Designing an antibody against a STAS-like domain

A phenylalanine sits in a loop beside a patch of helical surface, with acidic side chains nearby. This is our site on the STAS-like domain-containing protein of Pasteurella multocida, and our binder is an antibody Fv. All structures here are predicted, and every verdict on binding is computed from them, not measured.

Target: MKRKQMTNEIKIYVKDFSDDPFGRDDNDGPFNGDKFRREYLSDAFKKFDKIIVDFDGLQAFPGTSFIGSAFVGLMTIDKIPYQTILSKLEVLPKDSVYPETVKIILNTQRHLTIGRL

Starting antibody: VH: DVQLQESGPSLVKPSQTLSLTCSVTGDSITKNFWSWIRKFPGNRLEYMGFVLFIIYIHYNPSLKSRISITRDTSKNQYYLDLNSVTTEDTATYYCANMSTPYWGQGTLVTVSA VL: DIVLTQSPATLSVTPGNSVSLSCRASQSVSNSLHWYQQKSHESPRLLIKYAKKLQSGIPSRFSGSGSGTDFTLSINSVETEDFGMYFCQQHRTVNFTFGGGTKLEIK

Structure prediction before any mutation:
């Protein structure tokens, strides 16, 4: 086995995209989950071994529509396998609602990764 | 508009199970998180637990051995069961969506023999 | 659990004067703190979210400040409708907790 590079990571602060993000797509508002995925997540998952997404410092809870569009879209639009997302993604703050929210949303929709039967 | 309404008995005997229903109109309980909160005599508030996206359920650790939160998406309702109640469980119980937020009117439950 | 300590327990004020209510957390909650008002026989009402952001529909005489462990709710020129209970609530962790409350009453 070849040695893995353990320093190829990116940390993405959601507040750098917007401190008040919400919604699924452009129909809901300008700082939506689909746009966050396109602008911050899609390329990161291609280029980095570890992607840290930090929700700290927002001025509002972004809602499950934002989170769903951002993270499920990695599977349905960017065609990234569920297991790949799990292996690369870390969500912060660790003791907040966000890690479990993202995990549940991804797990619920994981069947979309390999083609639905 | 979103509305939440608590319903259930107003009097429960010690050692029994307190069971409440939250009926939600104007939004689907499959979205966001839905909570139970209670206010004791003397105005202390306690967050009892929540269900998120109908799948993740979190309970206040102080209640973990006694509490259950369940839901029925076909009725757009979610539920609180609190086992083995004592007079210390006398409180006004609220259901709430904490995102917007929306709160029910609250229902007083008295625990007494 | 994160304990939120509110002080004072009771605050008496003449309408027109300004007040500040304190909430201190037992450990850092960053900006993950809400302020609620509850009047007699009413459900709690969100005033300030994320320490400093005024909720839609709340009068601008309300403001919040602080981060980490020390938070303040300020009311400029208290009006008679402002009397009641005020609670802070942290949402940094999944074990959401409320402060013990401050009763704002007429002097």
């Amino acid at each position: 086995m070849k040695r893995k590079q353990m320093t190829n990571e990116i940390k993405i602060y959601v507040k750098d995209f917007s401190d008040d993000p919400f919604g699924r797509d452009d129909n809901d508002g300008p700082f939506n989950g689909d746009k966050f995925r396109r602008e911050y997540l899609s390329d990161a998952f291609k280029k980095f071994d570890k992607i840290i997404v930090d929700f700290d410092g927002l001025q509002a809870f972004p809602g499950t529509s934002f989170i769903g569009s951002a993270f499920v879209g990695l599977m349905t639009i960017d065609k990234i396998p569920y297991q790949t997302i799990l292996s690369k993604l870390e969500v912060l703050p660790k003791d907040s609602v966000y890690p479990e929210t993202v995990k549940i949303i991804l797990n619920t929709q994981r069947h979309l990764t390999i083609g639905r039967l | 508009d979103v509305q939440l309404q608590e319903s259930g008995p107003s009097l429960v005997k010690p050692s029994q199970t307190l069971s409440l229903t939250c009926s939600v109109t104007g939004d689907s309980i499959t979205k966001n998180f839905w909570s139970w909160i209670r206010k004791f005599p003397g105005n202390r508030l306690e967050y009892m637990g929540f269900v998120l996206f109908i799948i993740y359920i979190h309970y206040n650790p102080s209640l973990k051995s006694r509490i259950s939160i369940t839901r029925d998406t076909s009725k757009n309702q979610y539920y609180l069961d609190l086992n083995s109640v004592t007079t210390e469980d006398t409180a006004t119980y609220y259901c709430a969506n904490m995102s917007t937020p929306y709160w029910g009117q609250g229902t007083l439950v008295t625990v007494s023999a | 659990d994160i304990v939120l300590t509110q002080s004072p327990a009771t605050l008496s004020v003449t309408p027109g004067n300004s007040v500040s209510l304190s909430c201190r957390a037992s450990q850092s909650v960053s900006n993950s703190l809400h302020w609620y008002q509850q009047k007699s026989h009413e459900s709690p009402r969100l005033l300030i979210k994320y320490a400093k952001k005024l909720q839609s529909g709340i009068p601008s005489r309300f403001s919040g400040s602080g981060s980490g462990t020390d938070f303040t709710l300020s009311i400029n020129s208290v009006e008679t409708e402002d009397f009641g209970m005020y609670f802070c609530q942290q949402h940094r962790t999944v074990n959401f907790t409320f402060g013990g409350g401050t009763k704002l009453e007429i002097k």

Numbering runs sequentially along each chain. Antibody residues are marked heavy or light, and all others belong to the target. Each mutant is built on the running best, initially the starting antibody.

Problem: What's the binding outcome of heavy p.Asn32His with light p.Val94Lys?

Solution: A large predicted improvement, and both are carried forward. Light Lys94 keeps valine's backbone hydrogen bond to Asp95 and trades contact with Val97 for a salt bridge to Glu100. Heavy position 32, which grazed Thr64, now has no steady partner. A positive charge plausibly suits this acidic corner, though the bridge does not persist in later models and neither substitution is tested alone.

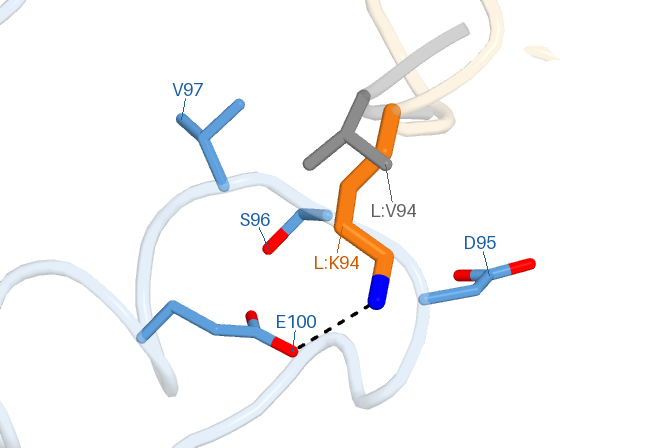
Light p.Val94Lys near Asp95, Val97 and Glu100, with the old side chain gray, the new one orange and target residues blue. Dashes in these pictures mark polar contacts in a single prediction; the description keeps to bonds found in a majority of the models.

Problem: If the running best acquires heavy p.Phe53Leu, p.Ile54Gly and p.Tyr56Lys, which direction would binding move?

Solution: Upward, the model says, so we keep all three. Heavy Phe53 lay against Thr64, Thr101, Ile104 and Ile105, whereas leucine reaches Thr108. Heavy Lys56 only brushes Glu100 and Ile104, where tyrosine rested, and heavy position 54 makes no steady contact either way. Heavy Phe33, Phe50 and Leu52 gain Thr101, Val97 and Thr64 respectively, while light Ser30 and Asn31 lose Asp56 and Gly57. Shedding bulk may let the heavy loops settle against the helices.

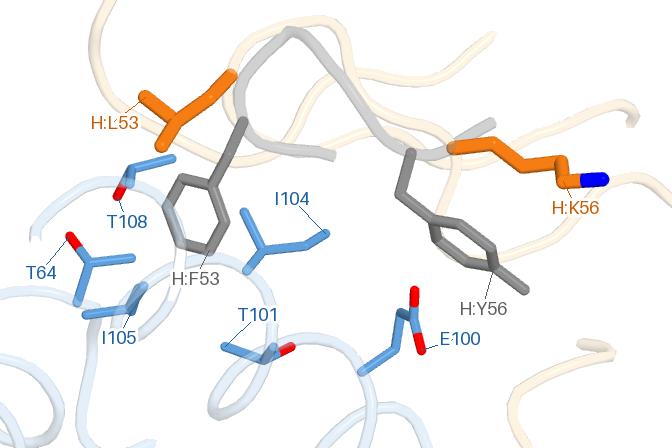
Heavy p.Phe53Leu and p.Tyr56Lys near Thr64, Glu100, Ile104 and Thr108.

Problem: Is the mutant with heavy p.Phe33Pro, p.Phe50Arg and p.Leu52Ala a stronger binder than the running best?

Solution: No, it is predicted to be far weaker, and cannot be placed reliably. The original side chains covered Phe61, Thr64, Val97, Thr101, Ile104 and Ile105. Shrinking two and charging the third probably dismantles a hydrophobic core.

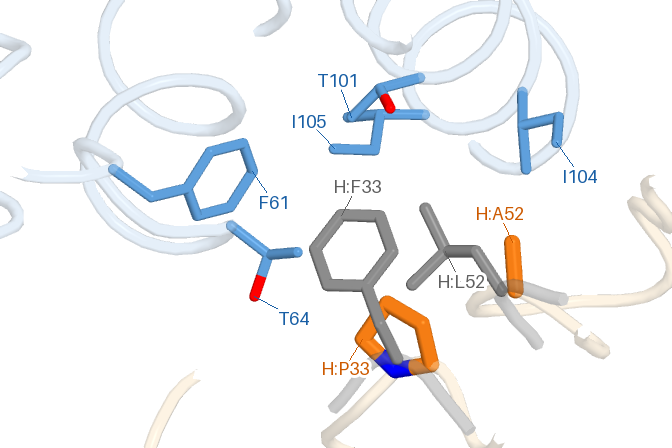
Heavy p.Phe33Pro and p.Leu52Ala laid onto the earlier pose near Phe61, Thr101 and Ile104.

Problem: Is heavy p.Leu52Ala with light p.Tyr50Met and p.Lys53Leu enhancing, neutral or detrimental for affinity?

Solution: Detrimental, by prediction. Heavy Ala52 gives up leucine's helical contacts and just grazes Thr64. Light Tyr50 lay along Leu58, Gln59 and Ala60 and hydrogen-bonded to the Phe61 backbone, but methionine meets only Gly57 and Gln59. Light Leu53 keeps Gln59 but cannot form the salt bridge with Asp20. New heavy-chain backbone bonds to Thr64 apparently do not compensate.

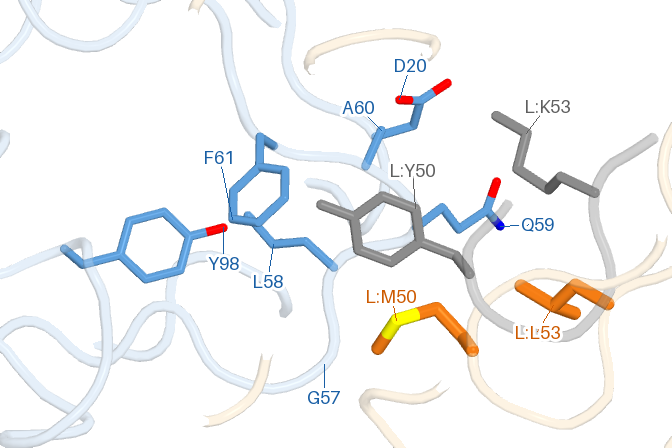
Light p.Tyr50Met and p.Lys53Leu near Asp20, Gln59 and Phe61.

Problem: Would the antibody bind better or worse after heavy p.Phe33Asp and light p.Thr93Ile?

Solution: Far worse, in the model, which finds no convincing arrangement. Light Thr93 only skimmed Asp95 and Ser96, while heavy Phe33 pressed on Phe61 and Thr101. Burying a carboxylate is costly, making the aspartate the likelier cause.

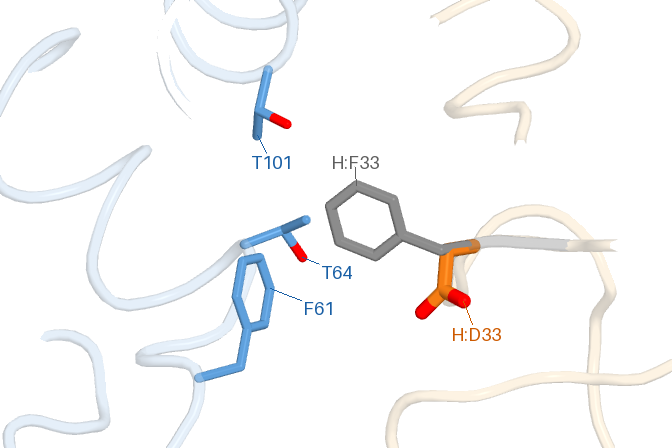
Heavy p.Phe33Asp laid onto the earlier pose near Phe61, Thr64 and Thr101.

Problem: What's the binding outcome of heavy p.Phe33Val with light p.Lys94Asn?

Solution: A large predicted reduction. Heavy Val33 loses Phe61 and Thr101 and scarcely reaches Val97, while heavy Leu52 slips off Thr64 and Ile105. Light Asn94 retains Asp95 and Val97, adding Ser96 and a hydrogen bond to the Val97 backbone. Valine may be too small here, although the lost positive charge could also matter.

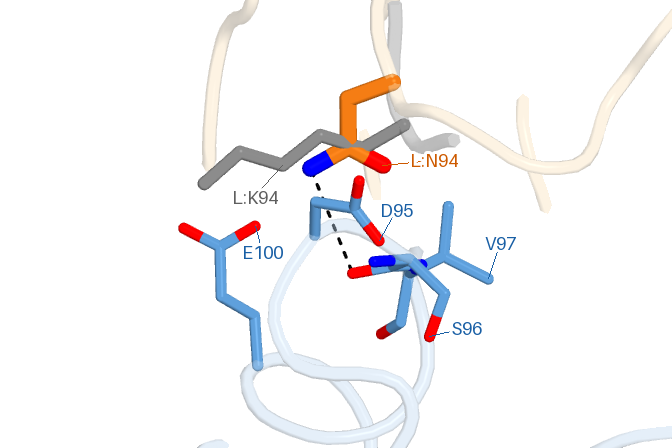
Light p.Lys94Asn near Asp95, Ser96 and Val97.

Problem: Suppose the running best acquires light p.Arg92Val and p.Lys94His. Which way would binding move?

Solution: Sharply downward, the prediction says, with no dependable placement. Light Arg92 touched Pro93 and formed a salt bridge with Asp95, whose backbone light Lys94 held. Removing both positive charges beside that aspartate may be too much, and a small, branched valine may fit poorly.

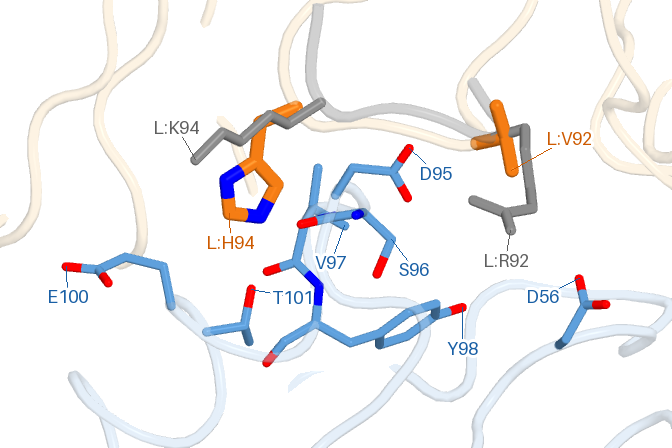
Light p.Arg92Val and p.Lys94His laid onto the earlier pose near Asp56, Asp95 and Glu100.

Problem: Is the heavy p.Ser99Arg mutant a stronger binder than the running best?

Solution: No, it is predicted to be about equivalent, and serine stays. Neither side chain touches the target steadily, so the added charge seems to find no partner.

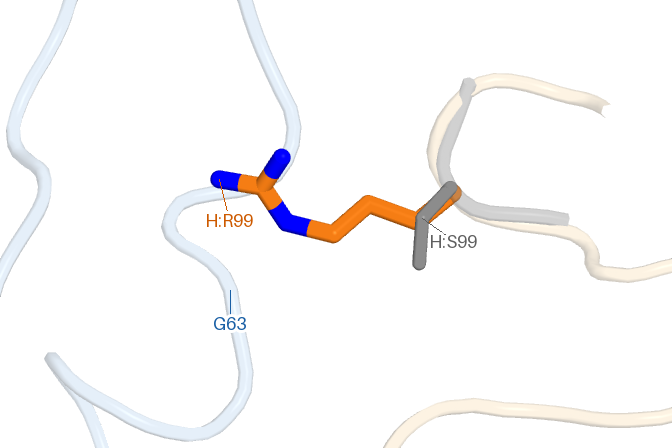
Heavy p.Ser99Arg near Gly63.

Problem: Classify the effect of light p.Tyr50Trp with p.Arg92Pro on affinity: enhancing, neutral or detrimental?

Solution: Strongly detrimental, as computed, and the complex becomes uncertain. Tryptophan may not fit tyrosine's place along Leu58 to Phe61. Proline removes the charge that paired with Asp95 and may distort its own loop. We cannot separate these effects.

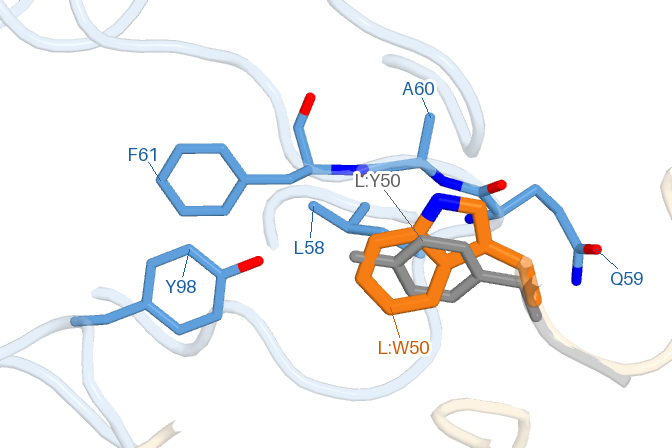
Light p.Tyr50Trp laid onto the earlier pose near Leu58, Gln59, Ala60 and Phe61.

Problem: Would the antibody bind better or worse after heavy p.Lys56Ile?

Solution: Worse, the model suggests. Isoleucine sits against Glu100 and Ile104, which lysine only brushed, but heavy Phe33 exchanges Thr101 for Val97 and heavy Leu52 loses Thr64 and Ile105. Tighter contact at the edge may displace the core, and lysine's charge may suit the nearby glutamate.

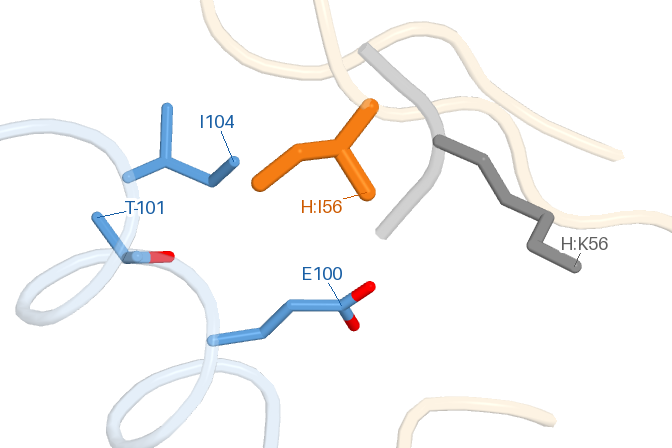
Heavy p.Lys56Ile near Glu100, Thr101 and Ile104.

Problem: What's the binding outcome of heavy p.Ile55Gly with light p.Lys53His?

Solution: A predicted reduction. Glycine has no side chain to replace heavy Ile55 against Ile104. Light His53, shorter than lysine and mostly uncharged, keeps Gln59 but loses the Asp20 salt bridge. Heavy Leu52 also leaves Thr64 and Ile105. Any of these losses could contribute.

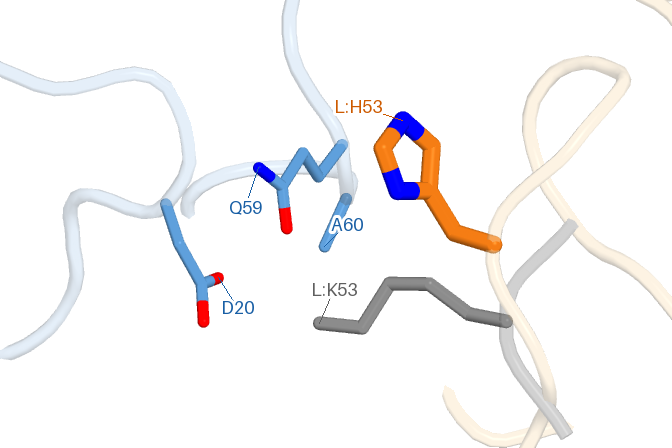
Light p.Lys53His near Asp20, Gln59 and Ala60.

Problem: If the running best acquires heavy p.Phe33Ser with light p.Lys94Glu and p.Phe96His, where would binding go?

Solution: Far downward, by prediction, with no trustworthy complex. Serine removes the ring against Phe61, histidine puts a more polar ring where light Phe96 met Val97, and glutamate brings negative charge toward Asp95 and Glu100. Each looks a poor chemical match.

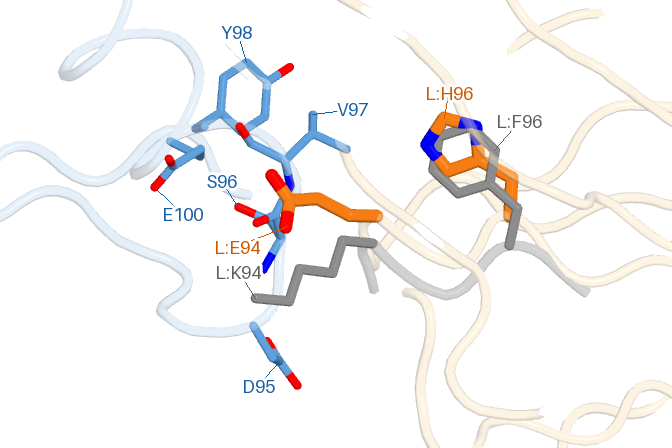
Light p.Lys94Glu and p.Phe96His laid onto the earlier pose near Asp95, Val97 and Glu100.

Problem: Is the heavy p.Phe33Trp mutant a stronger binder than the running best?

Solution: Yes, it is predicted to be stronger, and we adopt it. Tryptophan keeps Phe61 and Thr101, extends to Thr64, Ile67, Val97 and Tyr98, and hydrogen-bonds to Thr101. Light His91 gains contact with Phe61 as light Tyr50 loses its bond to that residue's backbone. This substitution stands alone, so it earns the credit. The larger ring probably fills a hollow, consistent with the poor showing of every mutant with a smaller residue here.

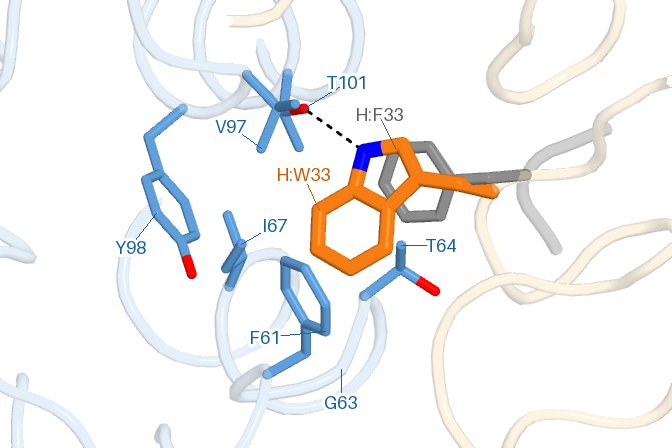
Heavy p.Phe33Trp among Phe61, Thr64, Ile67, Val97, Tyr98 and Thr101.

Problem: Is light p.Tyr50Asn with p.Phe96Ile enhancing, neutral or detrimental for affinity?

Solution: Detrimental, in the model. Light Asn50 hydrogen-bonds to the backbones of Leu58 and Gln59, but of tyrosine's packing partners it retains only Gln59. Light Ile96 loses Val97. The new polar contacts seemingly cannot replace two aromatic surfaces.

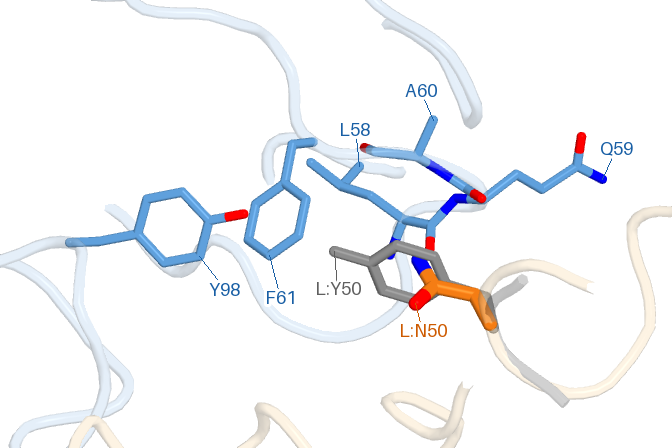
Light p.Tyr50Asn near Leu58, Gln59 and Ala60.

Problem: Would the antibody bind better or worse after light p.Lys53Arg and p.Arg92Tyr?

Solution: Better, we predict, and both join the running best. Light Arg53 preserves the Asp20 salt bridge and adds contact with Gln59. Light Tyr92 stays against Pro93 but gives up the Asp95 bridge, so that charge appears dispensable here. Aromatic rings often stack well on proline, though either substitution could supply the gain.

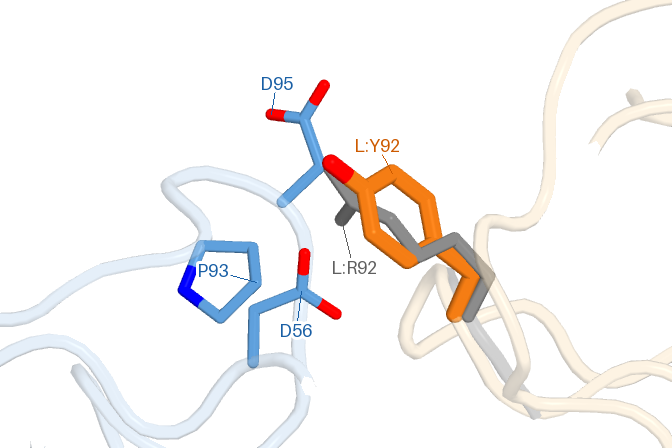
Light p.Arg92Tyr near Asp56, Pro93 and Asp95.

Problem: What's the binding outcome of heavy p.Ile55Val with light p.His91Gln?

Solution: A computed reduction. Heavy Val55 still meets Ile104, but light Gln91 loses histidine's contact with Phe61, and heavy Leu52 leaves Thr64. Losing a ring beside Phe61 is a plausible cause, though the shorter valine may share it.

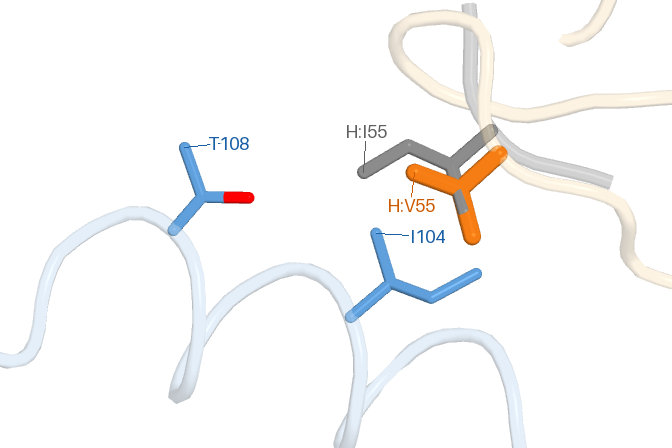
Heavy p.Ile55Val near Ile104 and Thr108.

Problem: Imagine the running best acquiring heavy p.His32Asp and p.Ser99Gln. Which direction would binding move?

Solution: Downward, the prediction indicates. Heavy His32 by now bonds to Thr64 through its backbone, and aspartate bonds to both that threonine's backbone and side chain. Heavy Gln99 keeps the contact serine has acquired with Phe61 and adds a hydrogen bond to its backbone. However, heavy Trp33 loses Ile67 and its Thr101 bond, and heavy Leu52 loses Thr64. The new bonds may come at the core's expense.

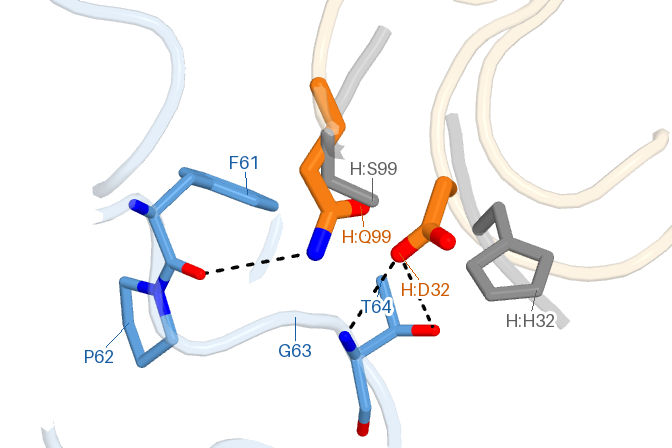
Heavy p.His32Asp and p.Ser99Gln near Phe61, Gly63 and Thr64.

The overall best carries heavy p.Asn32His, p.Phe33Trp, p.Phe53Leu, p.Ile54Gly and p.Tyr56Lys, with light p.Lys53Arg, p.Arg92Tyr and p.Val94Lys. Its interface is confidently modelled, and it is predicted to bind far better than the start.

Final antibody: VH: DVQLQESGPSLVKPSQTLSLTCSVTGDSITKHWWSWIRKFPGNRLEYMGFVLLGIKIHYNPSLKSRISITRDTSKNQYYLDLNSVTTEDTATYYCANMSTPYWGQGTLVTVSA VL: DIVLTQSPATLSVTPGNSVSLSCRASQSVSNSLHWYQQKSHESPRLLIKYAKRLQSGIPSRFSGSGSGTDFTLSINSVETEDFGMYFCQQHYTKNFTFGGGTKLEIK

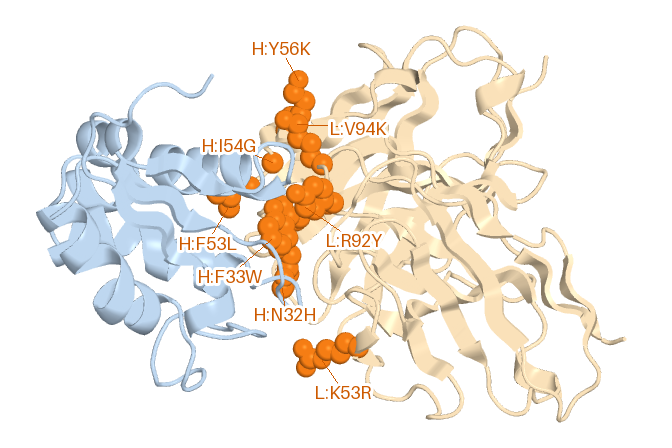
The final complex, with the target pale blue, the antibody pale orange and side chains that differ from the start as orange spheres.

What does this target want? The predictions favor a large aromatic at heavy position 33, with tryptophan the best tried, between Phe61 and the helices. Around it they favor hydrophobic side chains: heavy Leu52, Leu53, Ile55 and Ile57 along Thr101 to Thr108, and heavy Phe50 and light Phe96 on Val97. They also favor light Tyr50 along Leu58 to Ala60, light His91 against Phe61 and light Tyr92 against Pro93. Toward the acidic rim, they prefer light Arg53 for Asp20, light Lys94 beside Asp95 and heavy Lys56 near Glu100, though most of these preferences come from combined substitutions. They argue against shrinking or charging the hydrophobic core, facing acid with acid, and adding contacts at the edge that unseat the center.